The target was a DUF5640 domain-containing protein from Sphingobacteriaceae.

Target sequence: MMKNYLQYIVISFFVIVFTSCKNPAEKNKIMGNWRSEDKKTGLKITAKEFTLDEGEDPIAESYFVKGDTIFTSYEGAQPYTKFAVKDLTDKSMTLVYPDSTTVTFVR

Starting nanobody, numbered sequentially along the chain: QVQLVESGGGMVQPGGSLRLSCAASGFTIREDGMHWVRRAPGKGPEWVSTITRGLGRTSYADSVEGRFTISRDNAKNTLYLQMNSLKPEDTALYYCAKTDGGFGSGEYDYWGQGTQVTVSS

Modelled complex:
């Protein structure tokens, strides 16, 4: 919590400031079943699991969100795989992969 | 036109190492599942290793895990198989293969001509 700015009036203001430019990647906004625009990649995000289906027996991984970034891991263990979220809407989001390439997912 | 050209095979003693290459053209290697498959004399094809499209997660047959490493160089559009601690049972014709498709296609759509690996004393 960035300073419990005096307090819940300030928290409301602080929340507004946080969201003024771009919504962060919140779990409830990214949860669901997604598919890449080329239809070759599936992505299922539940409350607890992140399953990226690139073929070849995909594995559900644990995840958490911090800022605009999804951090995934097998059973919570480091090192984490990181996906930055860009251009999130109700129907679309773009993930920036660790190698800096991007994939746009739609639903 | 998709082409896959394997190279790097040869004769090596047990315990030796080889690195196989697969030069790909006609598609972007990062965007498809890529595989190594081998065929020993008198046997059918045996899956060796896979690297997934996109993120590039790797998997291996039990018989080679810990000894073989699949990798790719996206800038050179080339797939590799580093083979260490080679055994006589690794003797085979090694192919690289790609899958074209979406979920559950199950079949290799394209293969190269293969490169021979022979492990003997």
């Amino acid at each position: 919590m960035m300073k419990n700015y005096l307090q819940y009036i300030v928290i409301s203001f602080f929340v507004i400031v946080f969201t003024s430019c771009k919504n962060p990647a919140e779990k409830n906004k990214i949860m669901g079943n997604w598919r890449s625009e080329d239809k070759k990649t599936g992505l299922k995000i539940t409350a607890k699991e992140f399953t990226l289906d690139e073929g070849e027996d995909p594995i559900a991984e644990s995840y958490f969100v911090k800022g605009d970034t999804i951090f995934t891991s097998y059973e919570g263990a480091q090192p984490y795989t990181k996906f930055a979220v860009k251009d999130l809407t109700d129907k679309s989001m773009t993930l920036v992969y660790p190698d800096s390439t991007t994939v746009t997912f739609v639903r | 036109q998709v082409q896959l050209v394997e190279s790097g095979g040869g004769m090596v003693q047990p315990g030796g190492s080889l690195r196989l290459s697969c030069a790909a053209s006609g598609f972007t290697i990062r965007e498809d599942g890529m595989h190594w498959v081998r065929r020993a004399p008198g046997k059918g094809p045996e899956w060796v290793s896979t690297i997934t499209r996109g993120l590039g997660r790797t998997s291996y047959a039990d018989s080679v895990e810990g000894r073989f490493t699949i990798s790719r160089d996206n800038a050179k559009n080339t797939l590799y198989l580093q083979m260490n601690s080679l055994k006589p049972e690794d003797t085979a014709l090694y192919y690289c293969a790609k899958t074209d498709g979406g979920f559950g296609s199950g079949e290799y759509d394209y293969w190269g001509q293969g490169t021979q690996v022979t492990v003997s004393s």

Structures and effects alike were computed rather than measured, each effect coming from a comparison of predicted interfaces.

The first variant changed glycine 102 to histidine in the binder's CDR3, where the glycine had no consistent contact with the target. Predicted binding held, so the starting design remained the reference. The histidine only grazed target Lys39, Lys40 and Gly55, while binder Phe103 lost its packing against target Arg35.

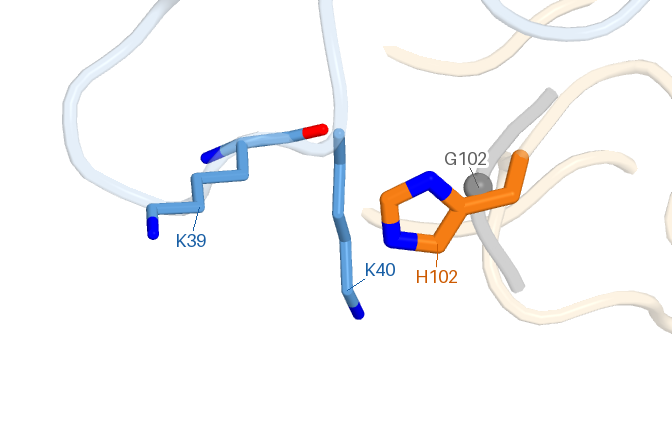
Glycine 102 to histidine, with the old residue gray, the new one orange, and target Lys39 and Lys40 blue. In every panel, a dashed line is a polar contact in that particular model; only those that persist from model to model count as bonds in the text.

Next came glycine 54 to phenylalanine in CDR2, where the glycine had just brushed target Glu54 and Tyr97. This seemed to help predicted binding, and the variant became the reference. The ring lay against target Tyr97, Thr101 and Val103, probably covering a largely nonpolar strand surface that glycine left open. The pose also shifted, exchanging several contacts and bringing binder Asp32 against target Lys40 and binder Arg57 against target Tyr74.

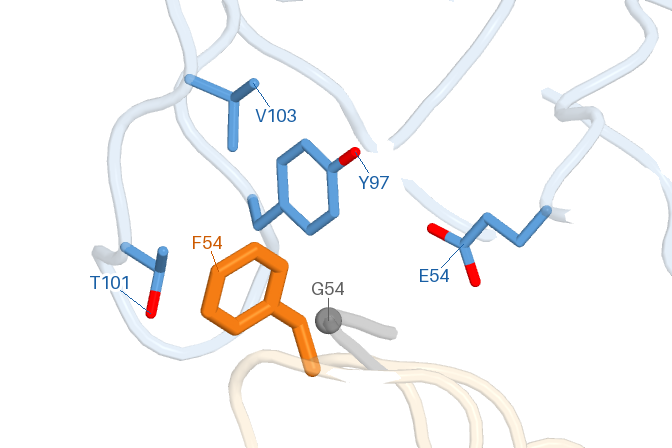
Glycine 54 to phenylalanine, with target Glu54, Tyr97, Thr101 and Val103.

With Phe54 in place, glycine 101 to aspartate altered a CDR3 residue that had skimmed target Lys39. It left the modelled binder about as sticky as the reference and was not kept. The aspartate formed a salt bridge with target Arg35, but binder Lys98 came near target Lys40, and that repulsion may have offset the gain.

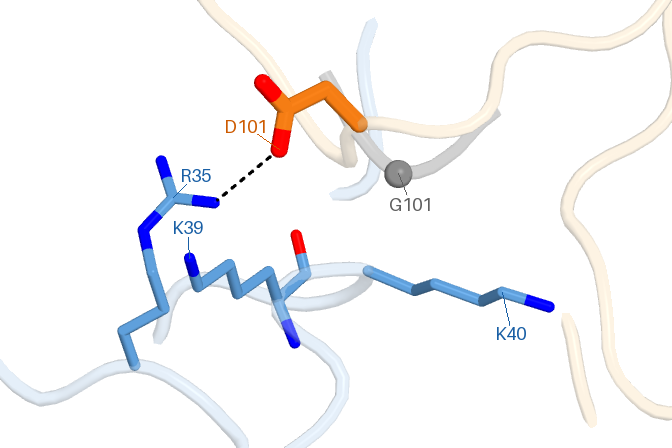
Glycine 101 to aspartate, with target Arg35, Lys39 and Lys40.

In CDR1, histidine 35 to tyrosine enlarged a residue in marginal contact with target Glu56. With the tyrosine present, predicted binding appeared unaffected, and the reference stood. Tyr35 made a hydrogen bond to the backbone of target Glu54, perhaps worth little more than the bonds to water it replaced.

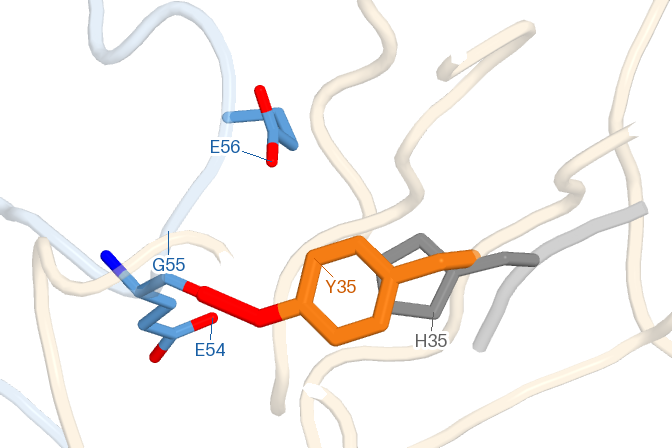
Histidine 35 to tyrosine, beside target Glu54, Gly55 and Glu56.

Threonine 50 to asparagine changed a CDR2 residue that also scarcely reached target Glu56. Here computed binding held, and the threonine stayed. The asparagine was just as peripheral, so the exchange of small polar side chains apparently offered the target nothing new.

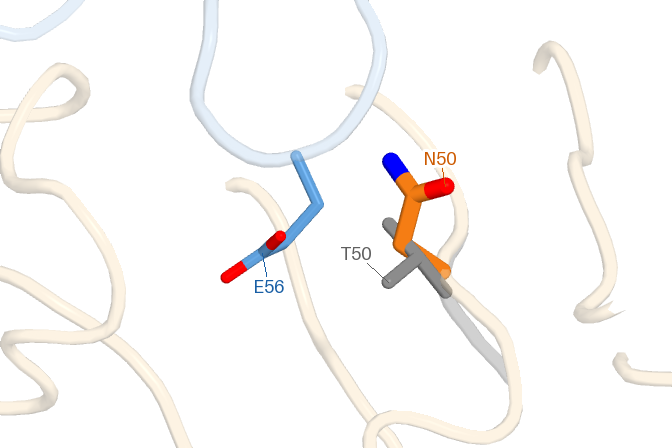
Threonine 50 to asparagine, beside target Glu56.

Arginine 53 to histidine replaced a CDR2 residue that formed a salt bridge with target Asp38, lay along Lys40 and Glu54, and hydrogen-bonded to Thr41, with a backbone hydrogen bond to Glu54 as well. The mutation seemed to hurt predicted binding badly and was dropped. No reliable pose emerged, so there were no new contacts to read. Presumably histidine, shorter and mostly neutral, could not sustain that network.

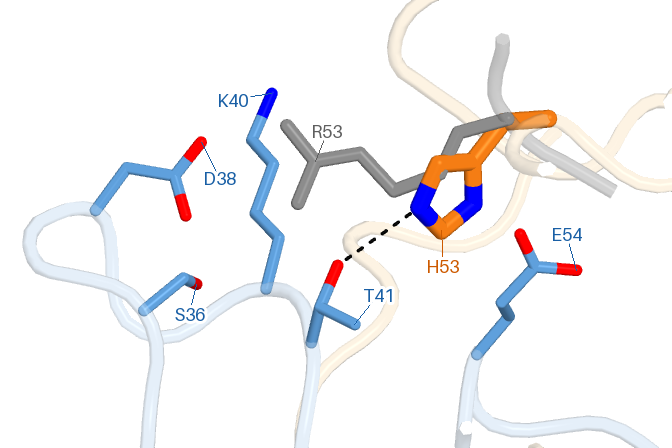
Arginine 53 to histidine, with target Ser36, Asp38, Lys40, Thr41 and Glu54.

Arginine 53 to glycine removed the same side chain from its place among target Asp38, Lys40, Thr41 and Glu54. This rendered the binder far less sticky in the prediction, and the arginine stayed. Again the complex could not be placed with confidence. Since glycine adds no bulk, the missing arginine interactions were a likelier cause than crowding.

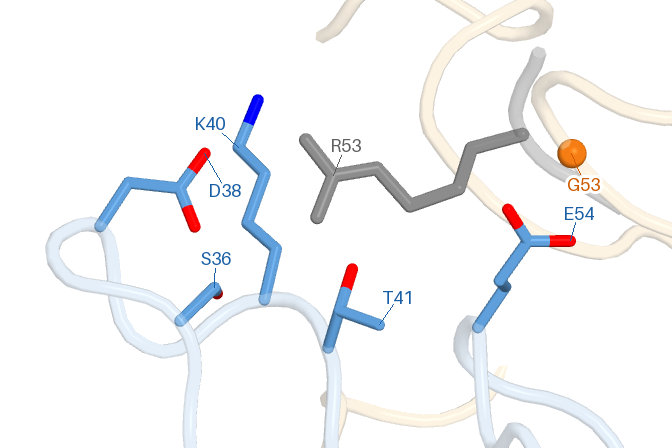
Arginine 53 to glycine, with target Asp38, Lys40, Thr41 and Glu54.

Further along CDR2, leucine 55 to isoleucine reshaped a side chain resting on target Phe83, Tyr97 and Pro98. With isoleucine there, modelled binding appeared unchanged, and leucine was retained. The isomer met the same residues, suggesting that this hydrophobic patch accepted either branching pattern. Added contacts elsewhere, including binder Ser59 against target Ile59, brought no evident benefit.

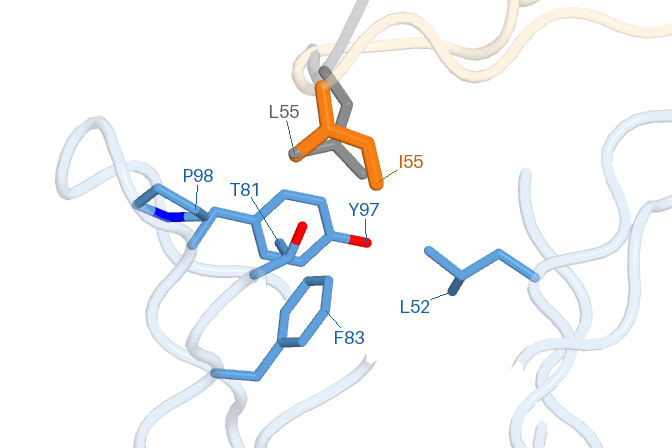
Leucine 55 to isoleucine, with target Leu52, Thr81, Phe83, Tyr97 and Pro98.

Arginine 57 to methionine took the charge off a CDR2 residue that paired with target Glu61, leaned on Tyr74 and hydrogen-bonded to Thr81. The predicted consequence was weaker binding, so the reference stood. Methionine made only glancing contact with Glu61. A long, flexible chain was apparently insufficient without the guanidinium group.

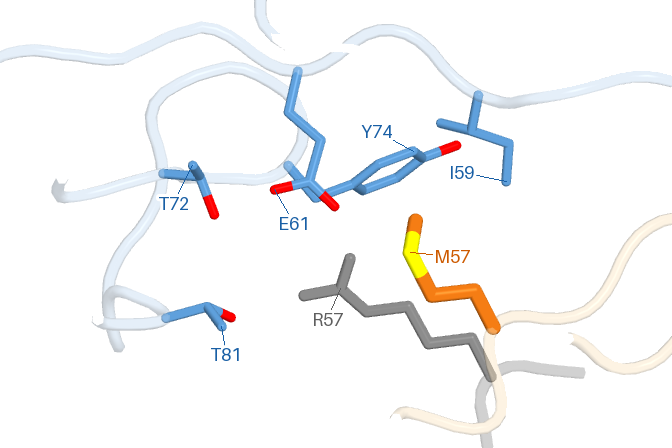
Arginine 57 to methionine, with target Glu61, Tyr74 and Thr81.

Back in CDR3, glycine 101 to serine added a small polar group where there had been only faint contact with target Lys39. It seemed neutral for predicted binding and was set aside. Serine engaged Lys39 no more than glycine had, and binder Lys98 again approached the like charge of target Lys40.

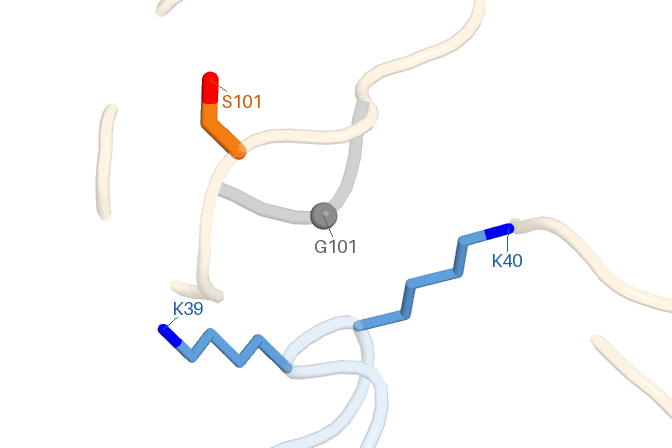
Glycine 101 to serine, beside target Lys39 and Lys40.

Leucine 55 to proline changed the binder residue seated on target Phe83, Tyr97 and Pro98. It made the modelled binder much less sticky and was discarded. The pose was too uncertain to interpret. Given that isoleucine was tolerated, proline may have distorted the CDR2 backbone or failed to reach across the hydrophobic patch.

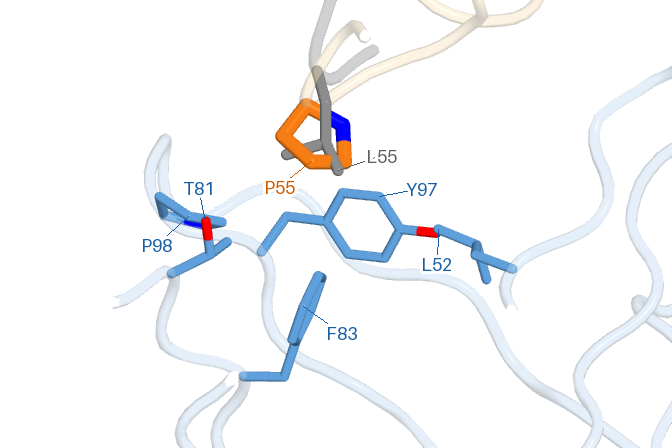
Leucine 55 to proline, with target Phe83, Tyr97 and Pro98.

Glycine 102 to histidine was then made on the Phe54 reference, in which the glycine lightly brushed target Lys39. In its presence, predicted binding appeared enhanced, and this variant became the reference. The histidine now nestled against target Lys40, Thr41, Gly42, Asp53 and Glu54, although binder Arg53 lost its backbone hydrogen bond to target Glu54 and binder Tyr108 its hydrogen bond to target Glu56. The shift in pose that accompanied Phe54 had probably put this surface within reach of a previously neutral mutation.

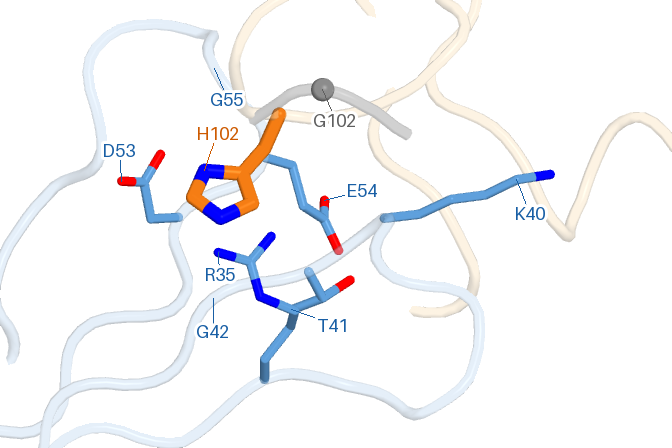
Glycine 102 to histidine, with target Lys40, Thr41, Gly42, Asp53 and Glu54.

On the design carrying Phe54 and His102, arginine 30 to threonine shortened a CDR1 residue that made a salt bridge to target Asp99 and a hydrogen bond to target Thr101. For this mutation, computed binding worsened, and arginine was kept. Threonine found no lasting partner, probably being too short. New packing of binder framework Trp47 against target Glu56 and Asp57 did not compensate.

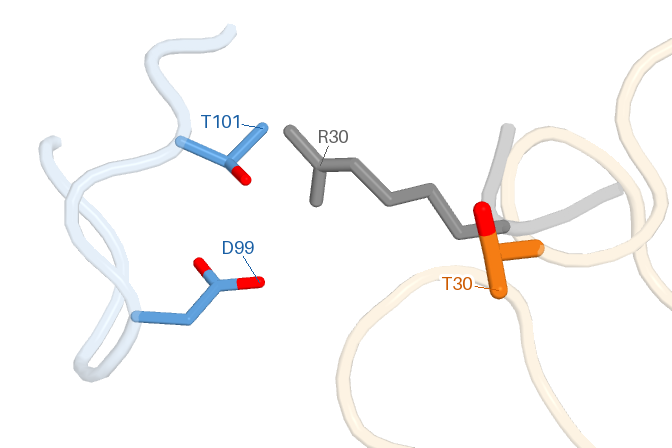
Arginine 30 to threonine, with target Asp99 and Thr101.

Aspartate 32 to glutamate, also in CDR1, lengthened the salt-bridge partner of target Lys40. It seemed to hurt predicted binding and was not carried forward. Glutamate kept the bridge and packed against the lysine, while target Glu56 exchanged contact with binder His35 for Trp47 and backbone hydrogen bonds formed elsewhere. These contacts did not explain the decline.

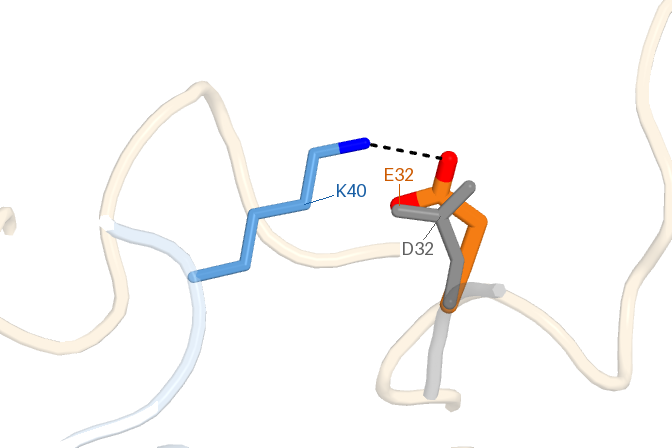
Aspartate 32 to glutamate, beside target Lys40.

Phenylalanine 54 to threonine replaced the CDR2 ring lying across target Tyr97, Thr101 and Val103. The binder was predicted to be far less sticky, and Phe54 stayed. Of those partners threonine retained only Tyr97, and new hydrogen bonds from binder Thr52 and Leu55 to target Glu54 did not make up the difference. As with the original glycine, a small residue probably left too much of the patch uncovered.

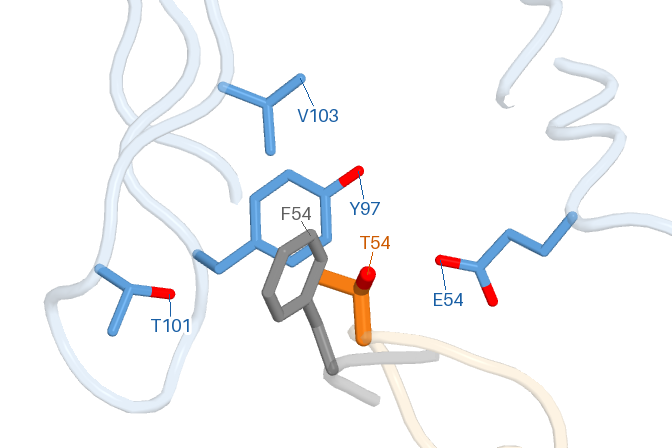
Phenylalanine 54 to threonine, with target Glu54, Tyr97, Thr101 and Val103.

Arginine 53 to tyrosine put an aromatic ring where the binder had engaged target Asp38, Lys40, Thr41 and Glu54. With tyrosine present, modelled binding appeared greatly diminished, leaving the reference unchanged. No trustworthy pose was obtained, but size and a hydroxyl seemed poor substitutes for a flexible, positively charged side chain.

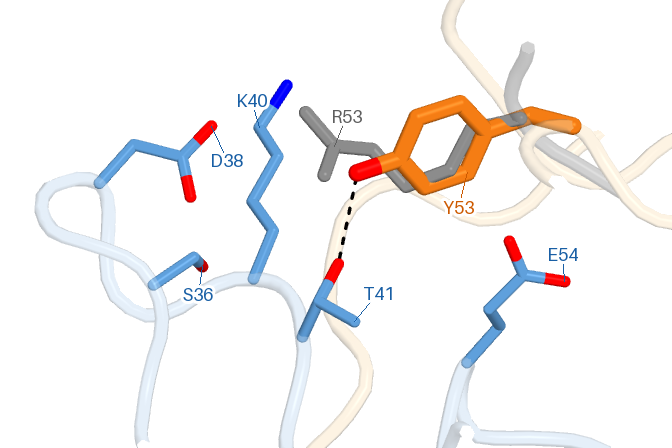
Arginine 53 to tyrosine, with target Ser36, Asp38, Lys40, Thr41 and Glu54.

Arginine 53 to lysine substituted an amine for the guanidinium that paired with target Asp38 and bonded to Thr41. The predicted consequence was much weaker binding, and arginine again remained. This pose was also uncertain. Charge alone was apparently not enough, which suggested that the site needed arginine's reach and its planar array of hydrogen-bond donors.

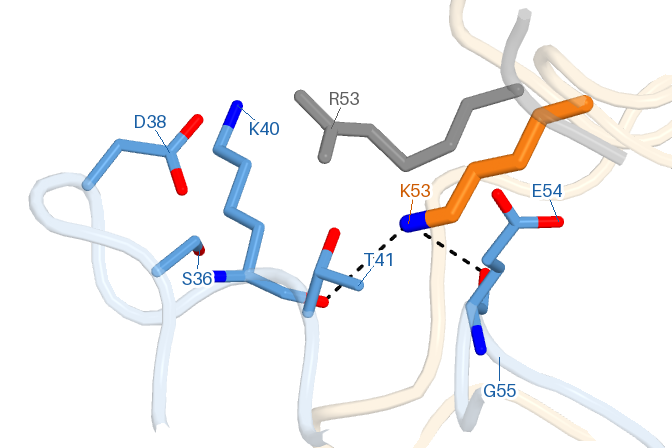
Arginine 53 to lysine, with target Asp38, Lys40, Thr41, Glu54 and Gly55.

Glycine 101 to aspartate returned, now next to binder His102, with the glycine just grazing target Lys39 and Lys40. This time it seemed to help predicted binding, and the variant became the reference. The aspartate packed against target Lys39 instead of bridging to Arg35. Binder Trp47 settled on target Glu56 and Asp57, and binder Thr52 on target Glu54, while binder His35 lost its packing on Glu56. His102 may have positioned the loop so that the acid sat favorably beside the target's lysines, though it formed no salt bridge.

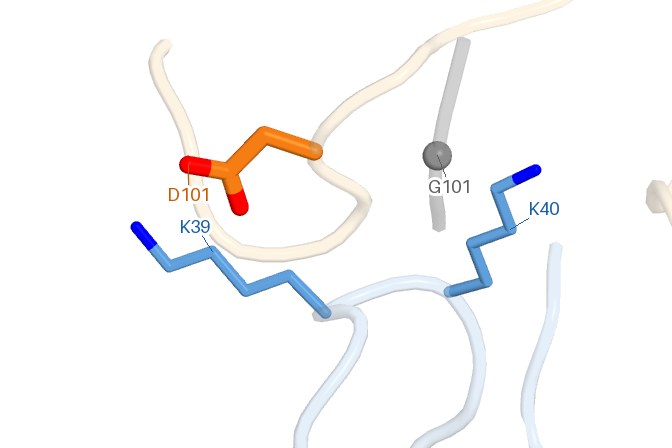
Glycine 101 to aspartate, beside target Lys39 and Lys40.

Phenylalanine 103 to tyrosine added a hydroxyl to the CDR3 ring resting on target Arg35, Lys39, Thr41 and Gly42. It rendered the modelled binder less sticky and was not kept. Tyrosine held on to only Arg35 and Gly42, and binder Arg53 lost its hydrogen bond to target Ser36 and its salt bridge to target Glu54. Accommodating the hydroxyl probably displaced the ring and disturbed the neighboring network.

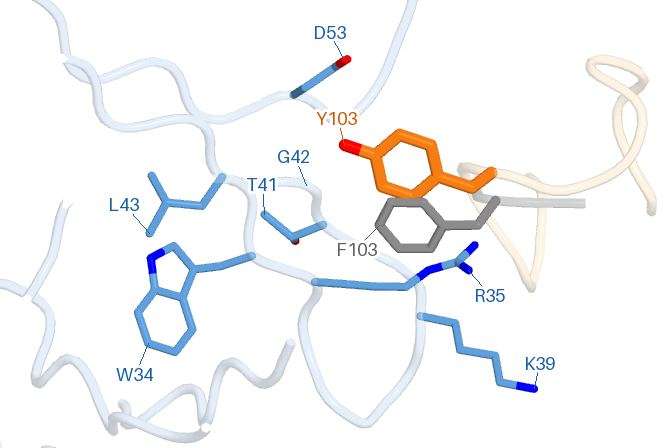
Phenylalanine 103 to tyrosine, with target Arg35, Lys39, Thr41 and Gly42.

The best design overall combined glycine 54 to phenylalanine, glycine 101 to aspartate and glycine 102 to histidine. It was predicted to bind far better than the starting nanobody, with a confidently modelled interface.

Final sequence: QVQLVESGGGMVQPGGSLRLSCAASGFTIREDGMHWVRRAPGKGPEWVSTITRFLGRTSYADSVEGRFTISRDNAKNTLYLQMNSLKPEDTALYYCAKTDDHFGSGEYDYWGQGTQVTVSS

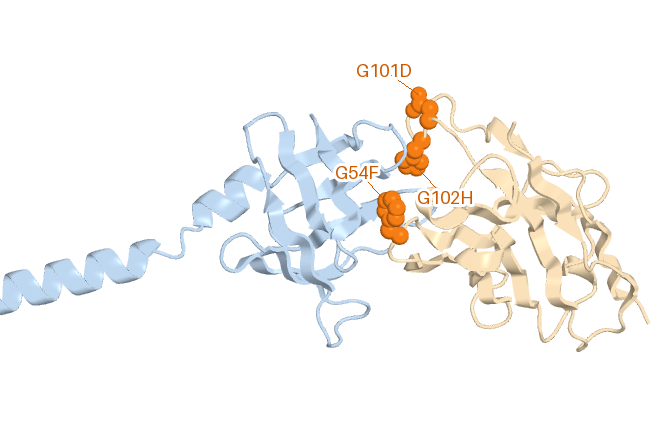
The whole final complex, with the target pale blue, the binder pale orange, and binder Phe54, Asp101 and His102 as orange spheres.

The predictions favored a binder anchored through CDR2. Position 53 needed arginine, engaging target Asp38, Thr41 and Glu54, and even lysine could not replace it. Beside it, the target's nonpolar surface favored phenylalanine at 54, over Tyr97, Thr101 and Val103, and leucine or isoleucine at 55, against Phe83, Tyr97 and Pro98. Salt bridges surrounded this core, from binder Arg57, Arg30 and Asp32 to target Glu61, Asp99 and Lys40, respectively.

In CDR3 the predictions favored aspartate at 101, histidine at 102 and phenylalanine at 103, gathered around the target's Lys39 to Gly42 segment. Context mattered, since His102 helped only after Phe54, and Asp101 only after His102. The changes to avoid in the binder were replacing any of those arginines, shrinking residue 54, putting proline at 55, lengthening Asp32 and adding a hydroxyl to Phe103.